Mutations in a minibinder designed against ribose 5-phosphate isomerase A from Bacillaceae

Target sequence: MAKELGNPLISFSEIESIVIAIDGADEVNLELELIKGDDGALLREKIIARAAKKFIVIADSSKRVEKLGAFRLPVEVIPFGYEMTVKHIRAIGLVPEIRLNRENPFITENGNYIFGCEISEHVQPERLERMLNVIPGVVENGLFIGMTDLVITLNLEKMLSC

Starting binder sequence: MEFSPIWILIFQDKKTGEYKVEAGLNNVDEDDVDEAIEEYEKAGFKVLAIFKGEALYSKENSKAILEALEELVEILEEL

All structures and binding outcomes described here were computed, and none was tested experimentally.

Candidate 1. Before F3->Y + I6->P + K52->R, binder F3 lay against target L30, R64 and T153, I6 met target I152, and K52 grazed target L154. Set against the starting design, the variant was predicted to bind far more weakly. No reliable complex emerged. Proline, lacking an amide hydrogen, may have disrupted the first strand, although its effect was not isolated.

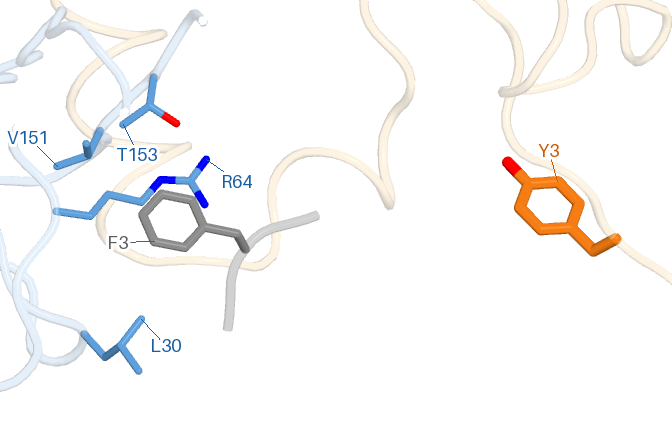
F3->Y overlaid on the earlier pose near target L30, R64 and T153, with the old side chain gray, the new one orange and target residues blue. The close-ups each come from a single predicted structure, whose polar contacts are dashed; the text goes by what most predictions agree on, which may be fewer bonds.

Candidate 2. F3->L + E54->L + A68->W altered F3 again, along with E54, which had a salt bridge to target R64 and backbone hydrogen bonding to target T153, and A68, which touched target K54. Predicted binding deteriorated sharply versus the running best. The binder could not be placed with confidence. Loss of the charge pair or crowding by tryptophan could have contributed.

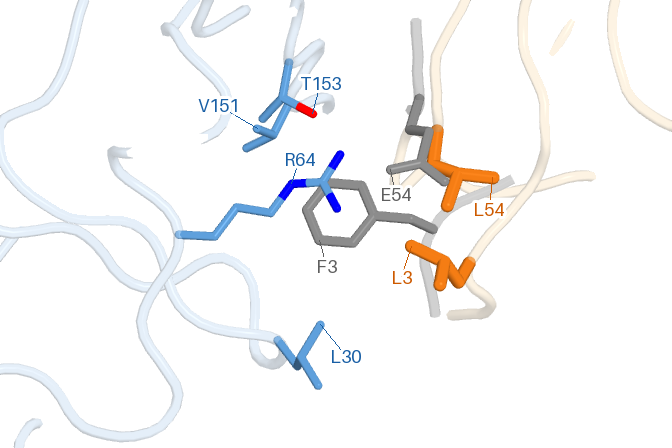
E54->L and F3->L overlaid on the earlier pose near target L30, R64 and T153.

Candidate 3. A64->L enlarged a residue of the second helix that only brushed target K54. Against the running best, it was predicted to leave a poorer binder. The pose became uncertain, perhaps because this arrangement of the binder had little room for leucine.

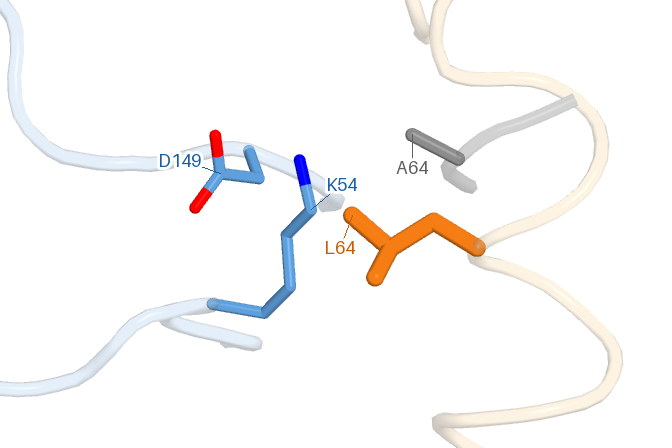
A64->L overlaid on the earlier pose near target K54 and D149.

Candidate 4. V47->P + I50->L + A64->L combined that leucine with third-strand mutations at V47, which lacked a steady target contact, and I50, which touched target L160. Together they yielded a tighter predicted binder and became the running best. The pose shifted. P47 now met target L160, L48 hydrogen-bonded to that residue's backbone, and L50 formed backbone hydrogen bonds with target E157 and K158. L64 rested against target K54, D149 and L150, while I6 and I8 reached target L154. Extended strand pairing probably outweighed the contacts lost by F3 and F51, and the shift may have accommodated L64.

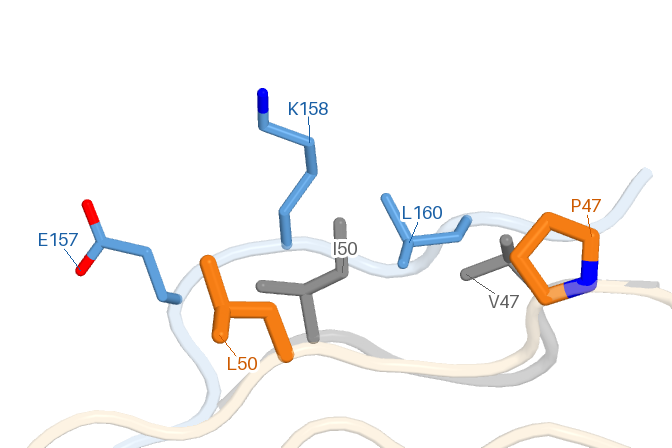
I50->L and V47->P near target E157, K158 and L160, with the old binder overlaid on the new pose.

Candidate 5. L56->M replaced a third-strand leucine that touched target L30 and L32 and hydrogen-bonded to the backbone of target V151. In predicted binding, it was an improvement over the running best and was carried forward. M56 kept the hydrogen bond and lay against target L32, R64 and V151. The flexible, unbranched methionine presumably fitted this largely nonpolar patch better.

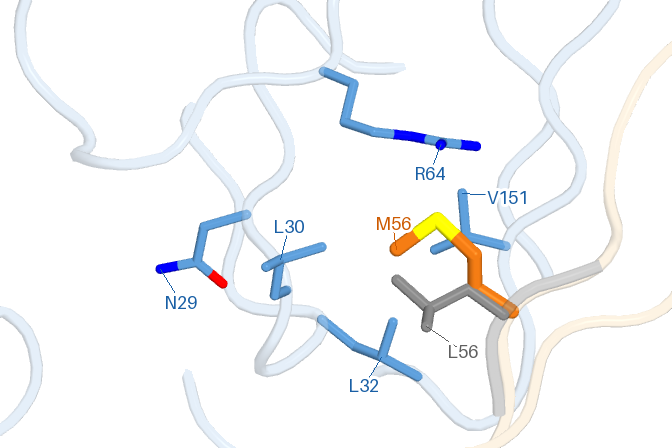
L56->M beside target L30, L32, R64 and V151.

Candidate 6. I8->Y changed a first-strand residue resting on target L154. The variant, set against the running best, was a weaker binder in the prediction. Y8 made no lasting target contact, and M56 lost target L32, although F51 reached target L154. The site apparently suited a compact aliphatic side chain better than a bulky phenol.

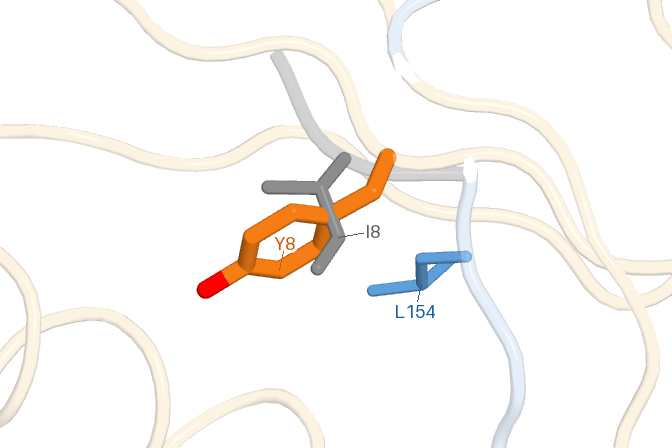
I8->Y beside target L154.

Candidate 7. E30->D shortened an acidic residue of the first helix that had no persistent target contact. Computed binding held roughly steady, and the running best was kept. D30 formed a salt bridge with target K158, but the pair may have been too exposed to water to add much.

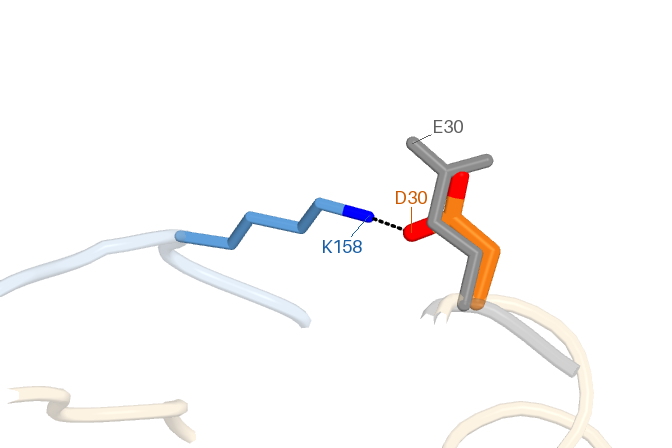
E30->D beside target K158.

Candidate 8. In M1->Q + F51->H + I65->Y, M1 had touched target E31 and L32, F51 had rested on target N155 and L156, and I65 had skimmed target L150. Against the running best, the combination was predicted to leave a much poorer binder. No dependable pose was found. Greater polarity at positions 1 and 51 or extra bulk at 65 may have been responsible.

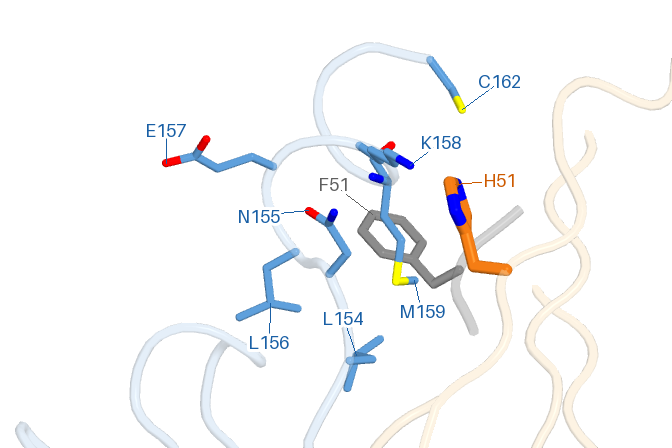
F51->H beside the target segment from L154 to M159.

Candidate 9. L48->M changed a residue that held target L160 through backbone hydrogen bonding. It yielded a binder predicted to be about equivalent to the running best and was not retained. M48 preserved that bonding, which does not directly involve the side chain.

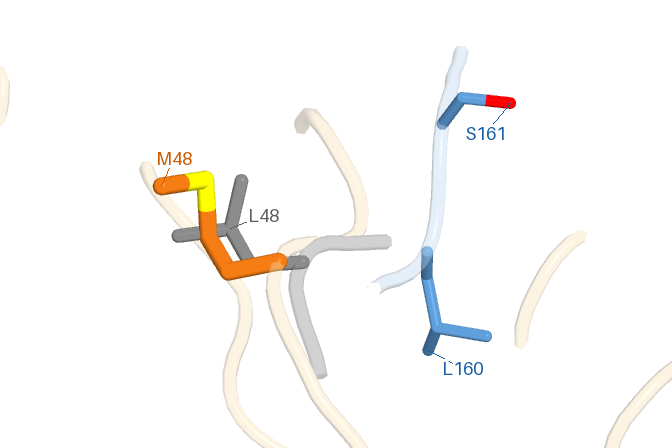
L48->M beside target L160 and S161.

Candidate 10. A49->L enlarged a third-strand residue in faint contact with target L156, K158, M159 and L160. In predicted binding, it was neither a clear gain nor a clear loss, and alanine stayed. L49 lay more firmly against target L156 and M159, so extra nonpolar contact here did not appear sufficient to help.

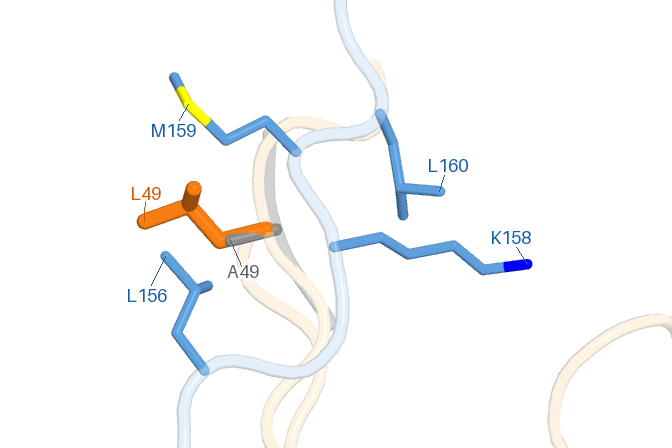
A49->L beside target L156, K158, M159 and L160.

Candidate 11. L48->I + N61->T + L69->M altered L48, bonded to the target L160 backbone; loop residue N61, hydrogen-bonded to target K54 and the target D149 backbone; and L69, which grazed target I152. The variant was a weaker predicted binder than the running best. I48 and M69 preserved the earlier contacts, whereas T61 held target D149 but lost target K54. That missing hydrogen bond was a plausible, unisolated cause.

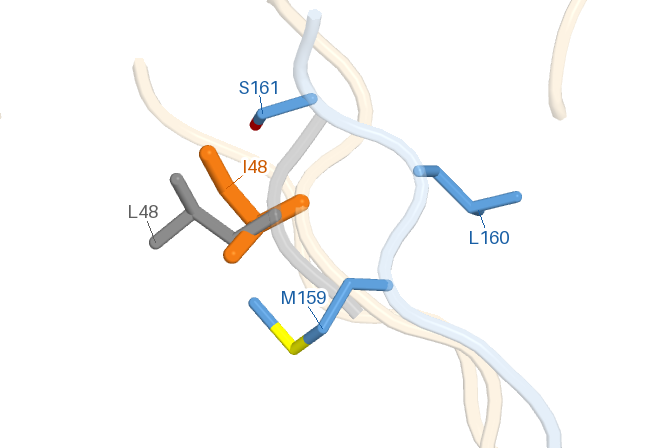
L48->I beside target M159, L160 and S161.

Candidate 12. F51->L + L64->F + L69->M changed F51, against target N155 and L156; L64, now against target K54, I56 and L150; and L69, near target I152. Modelled binding stayed about level, leaving the running best in place. L51 added target L154, F64 added target I20, and M69 remained marginal. E71 and I75 also gained target I20 and I22, respectively. These sites seemed tolerant of nonpolar exchanges, though opposing effects could have cancelled.

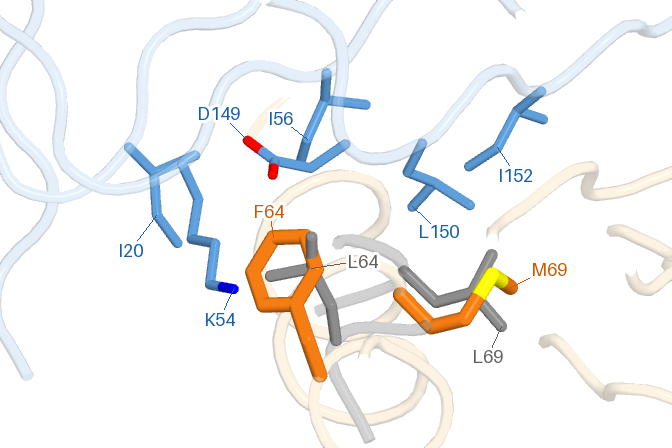
L64->F and L69->M beside target I20, K54, I56, L150 and I152.

Candidate 13. F3->N + I65->V + E71->L replaced F3, which touched target L30; I65, which skimmed target L150; and E71, which lay against target I22. The combination was predicted to leave a better binder and became the running best. N3 had no stable target contact, V65 remained peripheral, L71 still met target I22, and M56 lost target L32. Exchanging a carboxylate for leucine beside an isoleucine could explain the gain, but no variant tested this alone.

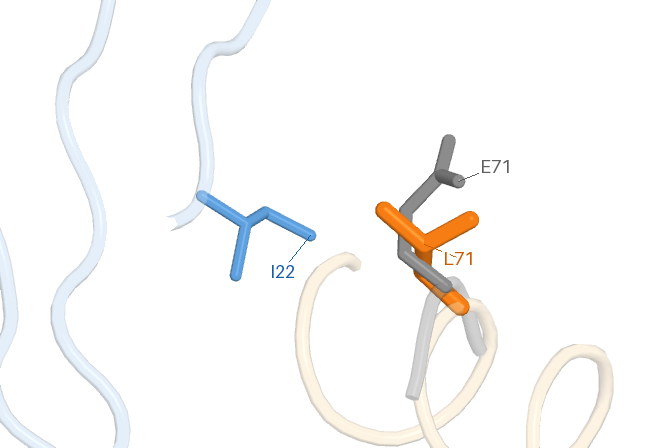
E71->L beside target I22.

Candidate 14. Before I6->L + N61->E + A68->W, I6 touched target I152 and L154, N61 bridged target K54 and D149, and A68 brushed target I56, L150 and I152. The mutations yielded a far looser predicted binder than the running best. L6 kept its partners. E61 formed a salt bridge with target K54 but placed negative charge near target D149. W68 met target I20 and K54, while L64 lost target K54, I56 and L150. Charge repulsion and displacement of L64 by tryptophan were both plausible causes.

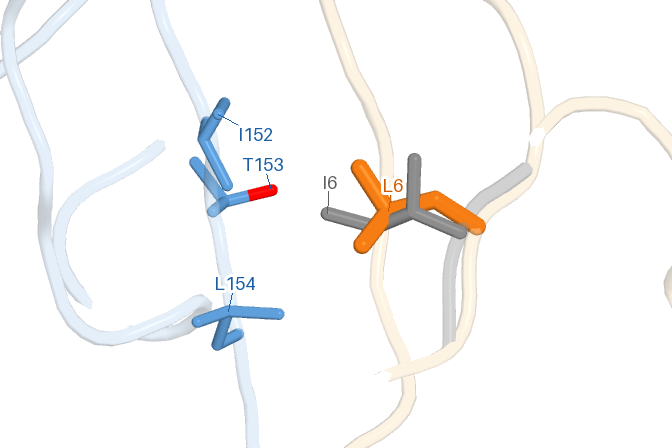
I6->L beside target I152, T153 and L154.

Candidate 15. N3->F + S62->K + E78->S changed residues that all lacked steady target contacts. In predicted binding, the variant was neither ahead of nor behind the running best to any clear degree, and it was not adopted. F3 regained target L30, I6 lost target L154, and K62 and S78 stayed unengaged. This suggested that removing phenylalanine had not driven the gain in candidate 13.

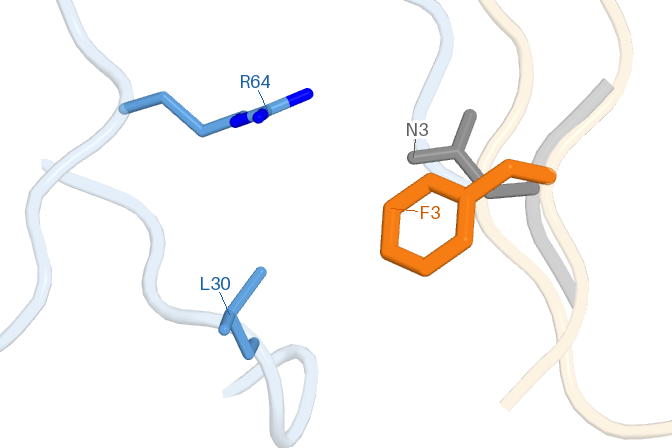
N3->F beside target L30 and R64.

The best design overall was candidate 13, carrying F3->N + V47->P + I50->L + L56->M + A64->L + I65->V + E71->L. It had a confidently modelled interface and was predicted to bind far better than the starting design.

Final binder sequence: MENSPIWILIFQDKKTGEYKVEAGLNNVDEDDVDEAIEEYEKAGFKPLALFKGEAMYSKENSKLVLEALELLVEILEEL

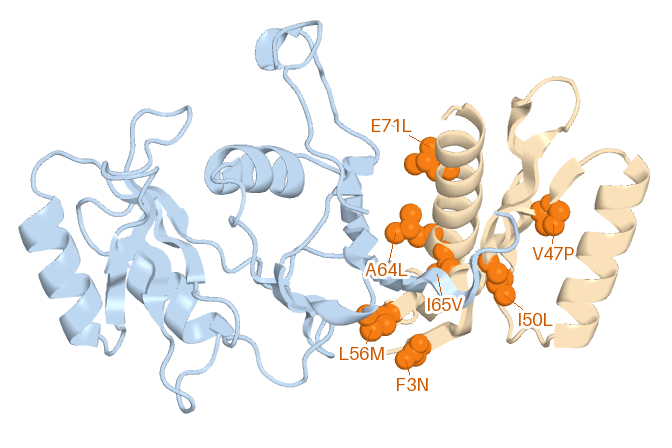
The final complex, with the target pale blue, the binder pale orange and side chains differing from the start as orange spheres.

The predictions favored a binder strand paired along target V151 to L160, using the backbones of binder residues 48, 50, 52, 54 and 56. Around it, they favored nonpolar side chains: I6 and I8 at target I152 and L154, P47 at target L160, F51 at target L156, and methionine at 56 beside target R64 and V151. On the helix, L64 covered target K54, I56 and L150 once the pose had shifted, and L71 covered target I22. The best model also retained acidic E54 opposite target R64 and neutral, polar N61 between target K54 and D149.

The predictions disfavored tyrosine at 8. Less certainly, because these mutations came in combinations, they argued against proline at 6, tryptophan at 68, threonine or glutamate at 61, loss of the acid at 54, and polar replacements at 1 and 51. Additional contacts at 30 or 49 brought no clear predicted benefit.